The target was a ComN-like post-transcriptional regulator from Erysipelotrichaceae.

Target sequence: MESLDLKNKQIQLTLMLKLQQLQREQLPGLNYKNLEDVMQKLVWKRNQPKTLHEAVNDILSLSADQIVRFLSKQAIIEGYHQELSEFSDLIGGRNV

Starting nanobody (VHH), numbered sequentially along the chain: QVQLQESGGGLEQAGDSLRLSCAASGLTVRNNNMGWFRQAPGKEREFVAYIIPGNGLPYYTNSVKGRFTISRDNAKNTVYLQMNSLKPEDTAVYYCARQNPDYSPRDPNKVEYWGQGTQVTVSS

Predicted structure:
């Protein structure tokens, strides 16, 4: 149990508890994968926790606003990439 | 040009249900940050609900959670607010909004486009 990442059992438990709280309060449609993405790609992207205490605090401090803003921007980016790929197929013309 | 047009407001009794609609033009509701705010007389506009672009994850203010449901119909380019178990405290003008994803969805000062509003009145 040396790593402080999404495979850590204590972190997984904390995420499950946080998820239940968020679902009850403001984000009834939120799933565990959404929360993992926020932690991995936003919160811990440049700020890896050094202790379990720090990791737990990071999870518990996460707000519904942060989650919604991140997921909104992720969805916009995914939509843009899909459209660009379809555009490239249309304009490029070569066997795709 | 973006236009948001609310409809469906009216006079209801406490405990009743009402569905608001917001028809959009000049933008695609699937690809935009859409939500509802409300303003009671003498109060500031307050956040009610928000729907994430793409997958449609809803986000609610605590006072309406479990009673209100935001949804959308991408084919009709329309956002809905289903309001169940209405209370007198829900009495307000309800506004459809397109929000800026760079800011809190709760901040009315960062809304980019507003609808005209539709009155909802709930009597005891």
């Amino acid at each position: 149990m040396e790593s402080l990442d999404l495979k850590n059992k204590q972190i997984q438990l904390t995420l499950m508890l946080k998820l239940q709280q968020l679902q009850r309060e403001q984000l009834p449609g939120l799933n565990y994968k959404n929360l993992e993405d926020v932690m991995q790609k936003l919160v811990w992207k440049r700020n890896q926790p050094k202790t379990l205490h720090e990791a737990v605090n990071d999870i518990l401090s996460l707000s519904a606003d942060q989650i919604v803003r991140f997921l909104s921007k992720q969805a916009i980016i995914e939509g843009y990439h899909q459209e660009l790929s379809e555009f490239s197929d249309l304009i490029g013309g070569r066997n795709v | 040009q973006v236009q948001l047009q609310e409809s469906g407001g009216g006079l209801e009794q406490a405990g009743d249900s009402l569905r608001l609609s917001c028809a959009a033009s000049g933008l695609t509701v699937r690809n935009n940050n859409m939500g509802w705010f409300r303003q009671a007389p003498g109060k500031e506009r307050e956040f009610v609900a928000y729907i994430i672009p793409g997958n449609g994850l809803p986000y609610y203010t605590n006072s309406v959670k479990g009673r209100f449901t935001i949804s959308r119909d991408n084919a009709k380019n329309t956002v809905y607010l289903q309001m169940n178990s209405l209370k007198p405290e829900d009495t307000a003008v309800y506004y459809c909004a397109r929000q800026n994803p760079d800011y809190s969805p709760r901040d009315p000062n960062k809304v980019e486009y507003w609808g005209q509003g539709t009155q909802v009145t709930v009597s005891s």

All structures were predicted, and effects on binding were estimated from the scores of the modelled interfaces rather than measured.

The first mutant carried Q99G in the binder's CDR3, where the glutamine had made no consistent contact with the target. It outperformed the starting design in silico and became the template. G99 made no consistent contact either, but the hydrogen bond to target S72 passed from binder Y50 to N33, and binder I52 shifted from target V68 to S72. The benefit was probably indirect, with removal of the side chain letting nearby residues settle differently.

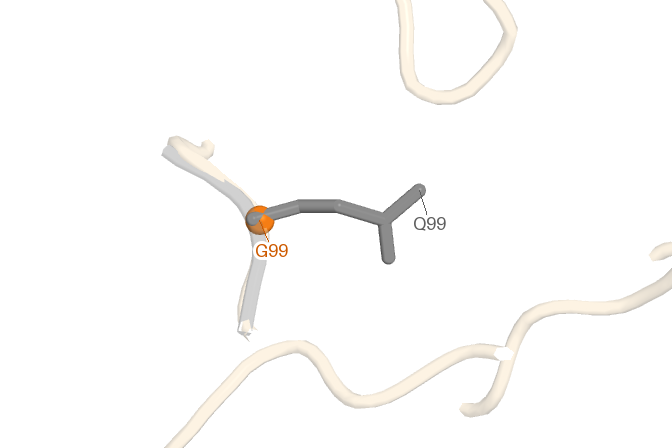
Q99G is shown with the old side chain in gray and the new residue in orange; target residues, blue in close-ups, are too distant to appear here. Here and below, any dashes link polar atoms that lie close in one sampled model; the text follows the consensus of the predictions, so the two can differ.

P101S and Y103I were then combined in CDR3. The proline had rested against target I76, while the tyrosine only grazed target R69. This mutant was far inferior by the score, and no reliable complex was predicted. Serine may have cost the loop both rigidity and a nonpolar contact, although its effect could not be separated from that of Y103I.

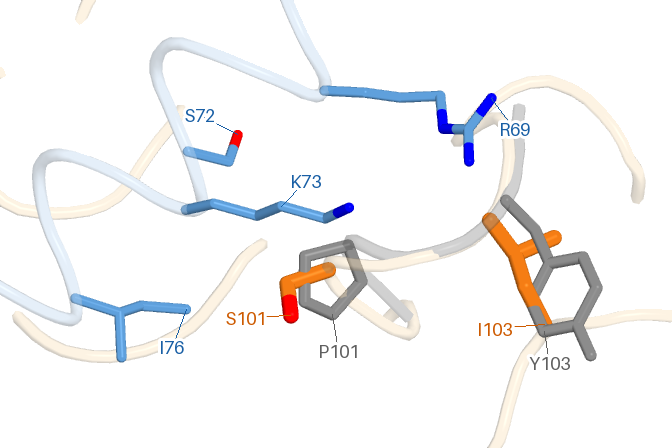
P101S and Y103I are shown with target R69, S72, K73 and I76.

Y103H alone exchanged the tyrosine at the edge of target R69 for a smaller aromatic ring. The mutant came out level with the template in the prediction and was not kept. Histidine touched R69 just as lightly, suggesting that this side chain contributed little to the interface.

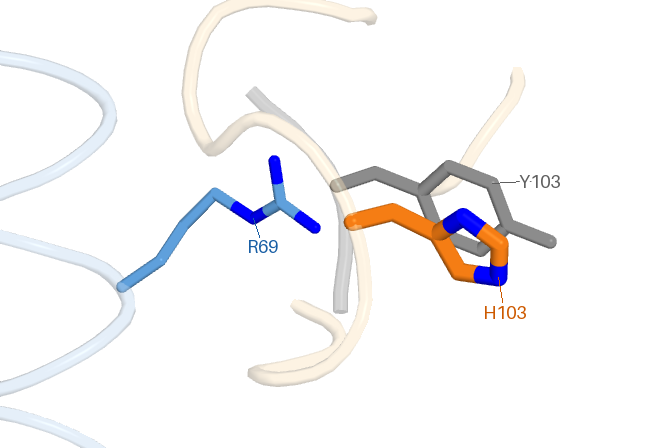
Y103H is shown beside target R69.

The next mutant paired N33P in CDR1 with P53A in CDR2. The asparagine had hydrogen-bonded to target S72, and the proline had packed against target S72 and I76. By the model, it was about as likely to bind as the template, which was retained. Binder P33 now met target I76, whereas A53 only brushed target A75 and I76. New nonpolar packing at one position may have offset what was given up.

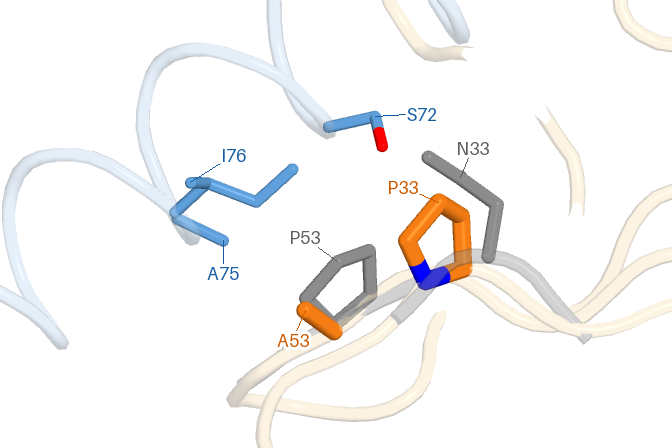
N33P and P53A are shown with target S72, A75 and I76.

N33Y and G54Y introduced tyrosines in place of the asparagine bonded to target S72 and a CDR2 glycine lying just within reach of target A75. The pair underperformed severely in silico, and the binder could not be placed with confidence. Either ring might have crowded the target helix, and replacing glycine could also have strained the CDR2 turn.

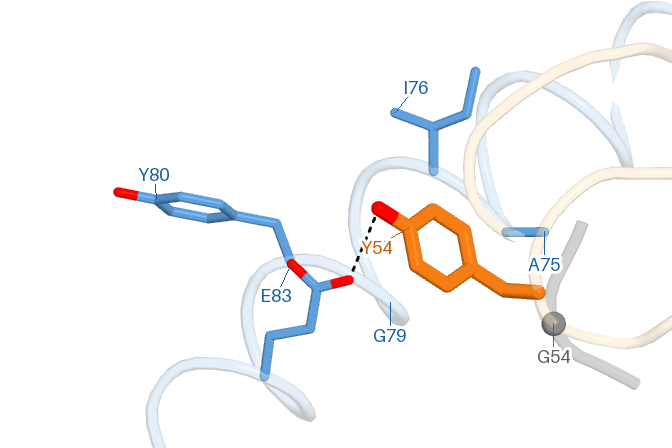
G54Y is shown with target A75, I76, G79, Y80 and E83.

L57M altered a CDR2 leucine that sat against G29 and L30 in a target loop. The mutant was about equivalent by the score, so leucine stayed. Methionine preserved those contacts and extended to target L71, while binder P105 picked up target V68. A flexible hydrophobic chain was apparently tolerated here, but the extra contacts brought no predicted advantage.

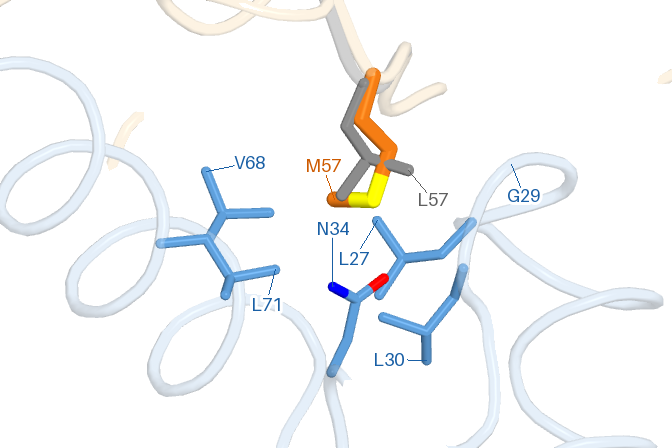
L57M is shown among target L27, G29, L30, V68 and L71.

Y50H and L57Y were made together in CDR2, where Y50 had contacted target V68 and L57 had covered target G29 and L30. The mutant came out far behind in the prediction, with no dependable binding orientation. A bulky phenol may have fitted poorly against the target loop, or the more polar histidine may have been a poor replacement beside valine.

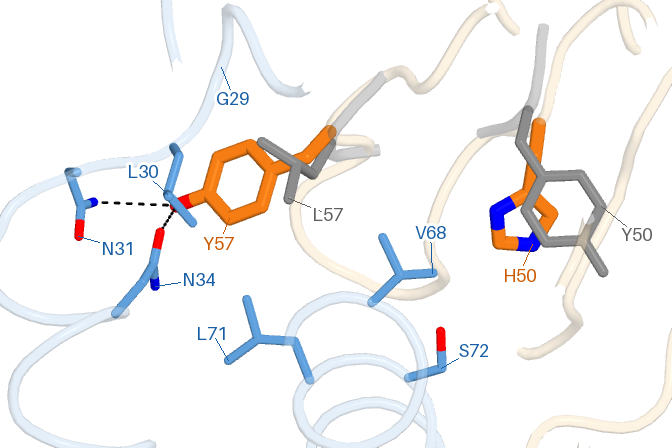
Y50H and L57Y are shown with target G29, L30, V68, L71 and S72.

Another mutant combined I52W in CDR2 with P105N in CDR3. The isoleucine had lain against target L71 and S72, and the proline against target R69. The model rated it much less likely to bind and gave no trustworthy complex. Tryptophan was plausibly too large for the space against the helix, though loss of the proline could also have loosened CDR3.

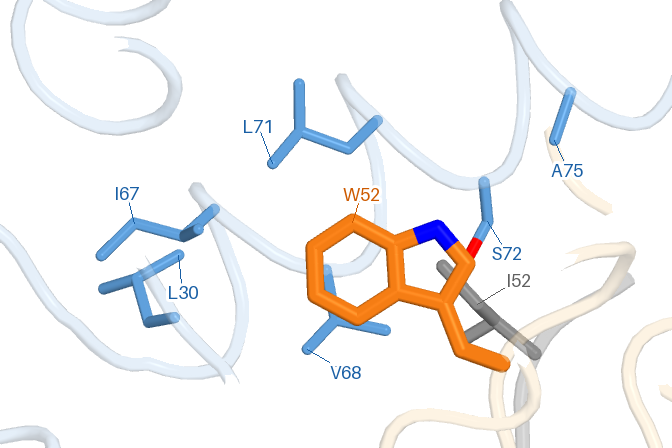
I52W is shown with target L30, I67, V68, L71, S72 and A75.

Y50R and L57R placed arginines at the binder positions that had touched target V68 and the target's G29–L30 segment, respectively. The result was greatly inferior by the score, and its docking was too uncertain to assign contacts. Long, positively charged chains probably suited this largely nonpolar surface poorly, since burying a charge without a partner is costly.

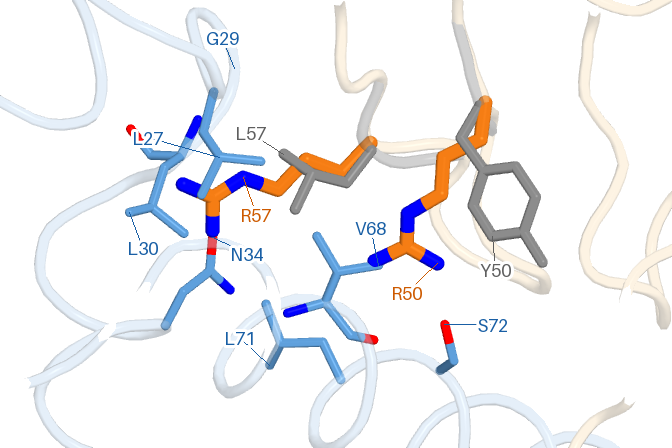
Y50R and L57R are laid onto the template's pose, near target L27, G29, L30, V68 and L71.

P53V and L57F kept both CDR2 positions hydrophobic, replacing the proline against target S72 and I76 and the leucine against target G29 and L30. This mutant underperformed the template in silico. Valine contacted target A75 and I76, phenylalanine added target L27 and L71 to the leucine's partners, and binder P105 gained target V68. The broader contacts did not explain the decline, which might have reflected a change in loop shape without proline or an awkward fit of the aromatic ring.

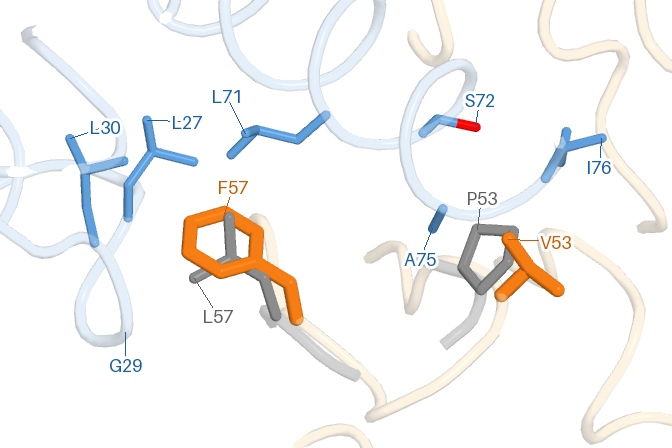
P53V and L57F are shown with target L27, G29, L30, L71, S72, A75 and I76.

N33Y was next paired with Y59F. Binder N33 had supplied the hydrogen bond to target S72, while Y59 in CDR2 had nestled among target Q26, L27, A64 and V68. The mutant fell far behind in the prediction and lacked a well-defined binding mode. N33Y had now appeared in two such mutants, making bulk at position 33 a reasonable suspect, but removal of the Y59 hydroxyl could also have mattered.

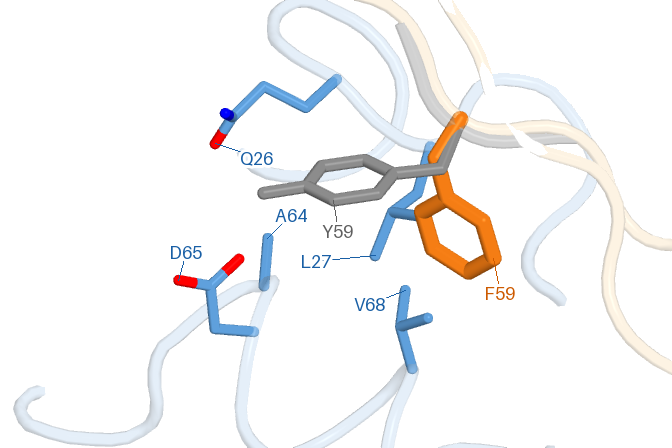
Y59F is laid onto the template's pose, near target Q26, L27, A64, D65 and V68.

Y59F was also combined with P53R, changing the tyrosine among target Q26, L27, A64 and V68 together with the proline on target S72 and I76. By the model, binding was far less likely, and no reliable arrangement emerged. Arginine may have been too long and polar for the proline's site. Because Y59F again had a partner substitution, its own cost remained unresolved.

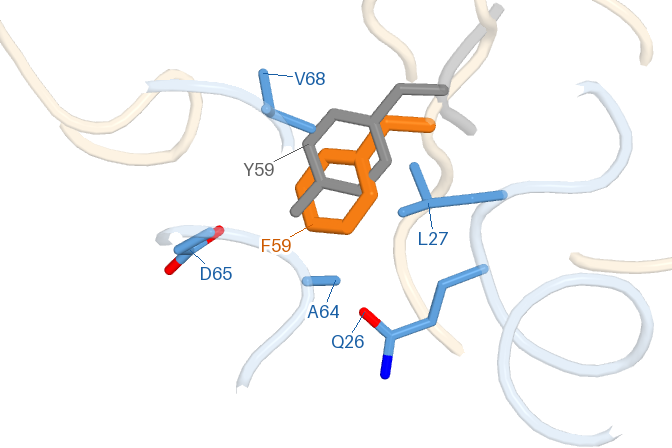
Y59F is shown with target Q26, L27, A64, D65 and V68.

V29I and N33L were introduced in CDR1. The valine had no persistent target contact, and the asparagine had been hydrogen-bonded to target S72. This mutant was superior by the score, and both substitutions joined Q99G in the template. Binder I29 stayed off the target, and L33 only skimmed target V68 and S72. Elsewhere, binder I52 moved from target S72 to V68, which binder Y50 no longer touched. Binder P53 gained target A75, and the backbone of binder P101 formed a hydrogen bond with target R69. The asparagine's bond was thus dispensable, and the gain probably came from a resettling of the loops, although neither substitution could be credited alone.

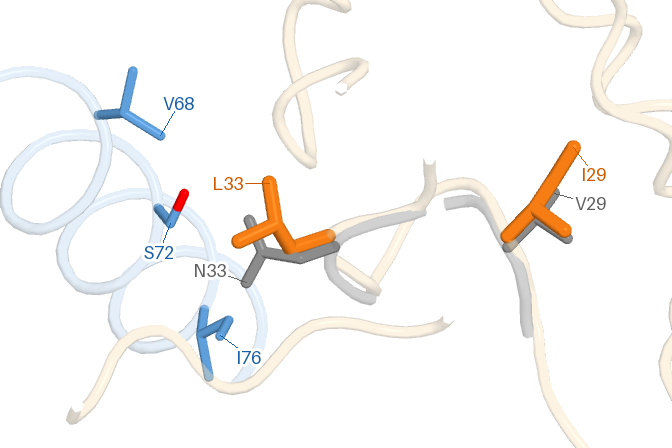
V29I and N33L are shown with target V68, S72 and I76.

Y103H was revisited on this template, where the tyrosine still made only glancing contact with target R69. It performed about equally in silico and was not adopted. Histidine kept the marginal contact, and binder P105 lost its packing against target V68, again suggesting that little depended on the ring at position 103.

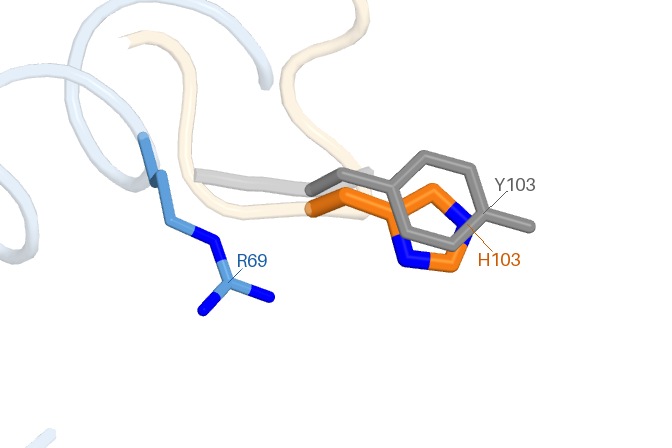
Y103H is shown next to target R69.

I52L and R106A changed the CDR2 isoleucine against target V68 and L71 and the CDR3 arginine against target D65. The mutant came out ahead in the prediction and became the template. Leucine kept the same hydrophobic partners, while alanine had no lasting target contact. Target Q26 gained a further hydrogen bond from the backbone of binder Y60 and packing from binder N62, both framework residues. Target D65 lost a hydrogen bond with binder Y59 and contact with binder P105. Leucine's different branching, removal of the arginine, or both may have allowed a closer fit around target Q26.

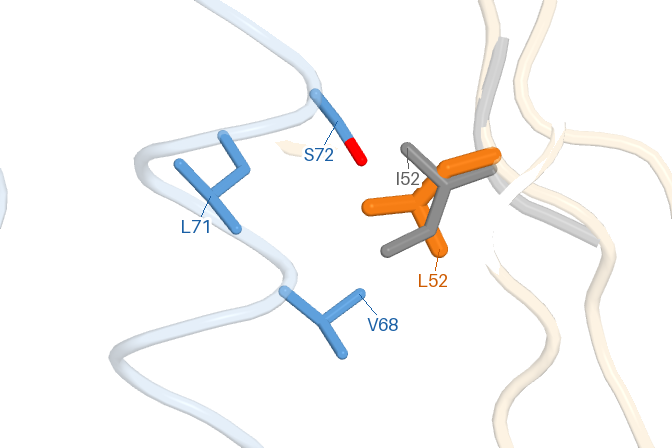
I52L is shown with target V68, L71 and S72.

P53S, made alone, replaced the proline that now lay across target S72, A75 and I76. The mutant was less likely to bind, by the model, and was set aside. Serine hydrogen-bonded to the backbone of target S72 but lost the proline's packing. The polar bond apparently did not compensate for the ring's nonpolar surface or its restraint of CDR2.

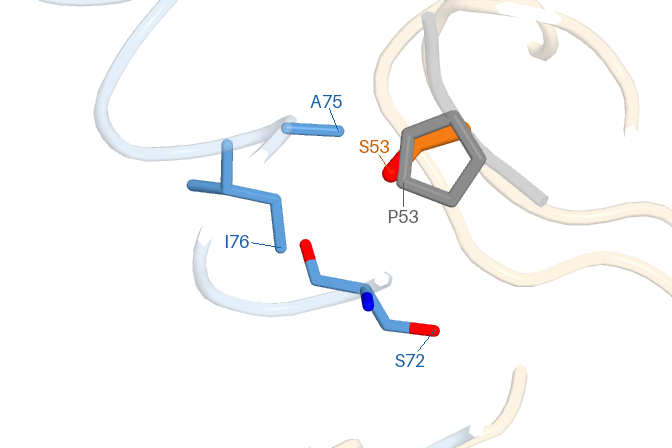
P53S is shown with target S72, A75 and I76.

Y103K put a flexible, positively charged residue in place of the tyrosine bordering target R69. It was roughly tied with the template by the score and was not carried forward. K103 formed a hydrogen bond to target R69 through its backbone, while contacts of binder N62 with target Q26 and binder P101 with target S72 disappeared. A backbone bond requires no particular side chain, which fitted the apparent tolerance of this position.

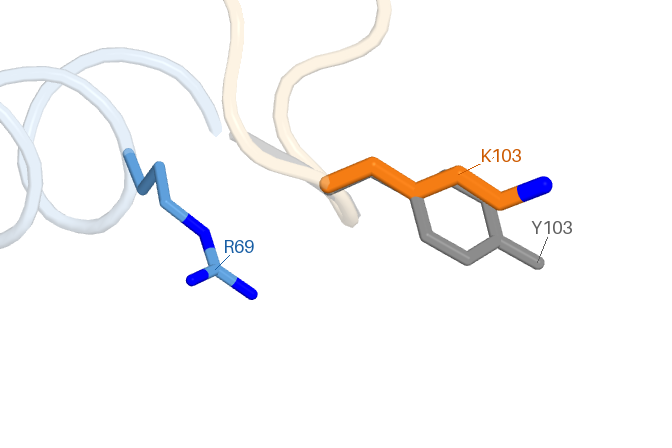
Y103K is shown beside target R69.

P53A was combined with A106R, trimming the proline on target S72, A75 and I76 and restoring arginine where alanine had made no steady contact. The mutant came out behind in the prediction. Binder A53 packed only against target A75. Target D65 formed a salt bridge with binder R106 and regained its hydrogen bond with binder Y59 and its contact with binder P105. Lost proline packing may have outweighed these additions, but P53A had been tolerated alongside N33P, and a cost from the arginine could not be excluded.

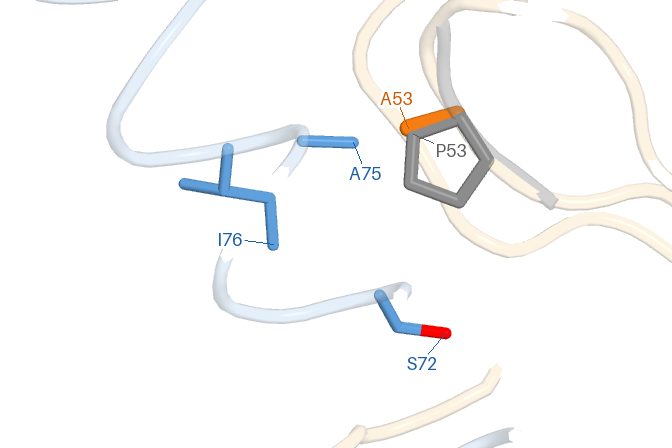
P53A is shown with target S72, A75 and I76.

P53R and Y59G replaced the proline on target S72, A75 and I76 and removed the ring lodged among target Q26, L27, A64 and V68. The mutant underperformed by a wide margin in silico, yielding no credible complex. Glycine probably left a gap between the target's loop and helix, while arginine brought bulk and charge to a compact site. Either could have been responsible.

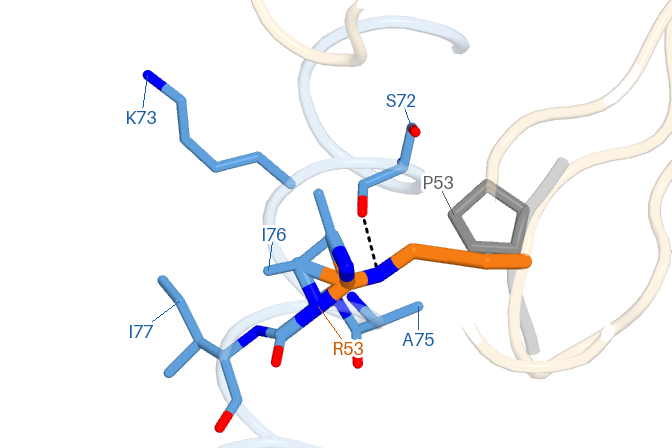
P53R is shown with target S72, K73, A75, I76 and I77.

The best design overall carried V29I, N33L, I52L, Q99G and R106A. It was far superior to the starting nanobody by the score, and its interface was predicted with confidence.

Final sequence: QVQLQESGGGLEQAGDSLRLSCAASGLTIRNNLMGWFRQAPGKEREFVAYILPGNGLPYYTNSVKGRFTISRDNAKNTVYLQMNSLKPEDTAVYYCARGNPDYSPADPNKVEYWGQGTQVTVSS

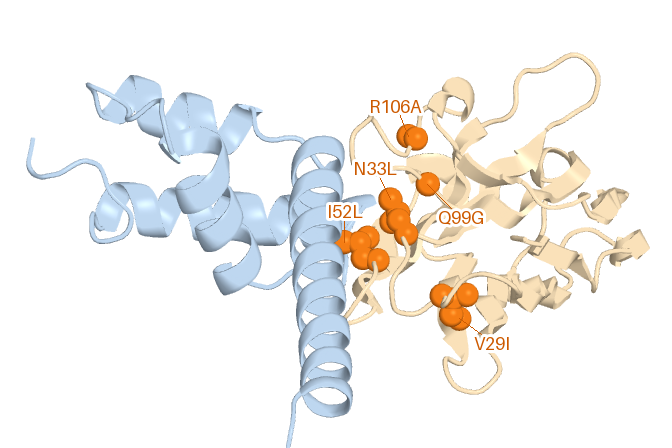
The whole final complex is shown with the target in pale blue, the binder in pale orange and the side chains that differ from the start as orange spheres.

Taken together, the predictions favored a binder that covered the target's V68–I76 helical face and L27–L30 loop with closely fitting, mostly nonpolar side chains. In CDR2, this meant leucine at 52 against target V68 and L71, proline at 53 against target S72, A75 and I76, leucine or methionine at 57 against target G29 and L30, and tyrosine at 59 between loop and helix. Binder P101 and P105 extended the packing along the helix. Glycine at binder position 99 and the I29/L33 pair seemed to help mainly indirectly.

Polar contacts surrounded this patch. Binder D102 formed a salt bridge with target K73 and a backbone hydrogen bond to target R69, while binder S104 and N31 hydrogen-bonded to target D65 and E83, respectively. Framework residues Y60, N62 and K65 engaged the target's R24–P28 stretch. These binder positions were never varied, so their preferences remained untested. Position 103 accepted tyrosine, histidine or lysine, and position 106 did not need arginine.

The predictions disfavored serine at binder position 53, and no mutant lacking that proline came out ahead. They also argued against large aromatics at 33, 52, 54 or 57, arginine at 50, 53 or 57, and replacement of Y50, Y59, P101 or P105, although this evidence came entirely from paired substitutions. In general, they favored modest aliphatic changes that preserved the prolines and Y59 over added bulk or charge in the nonpolar patch.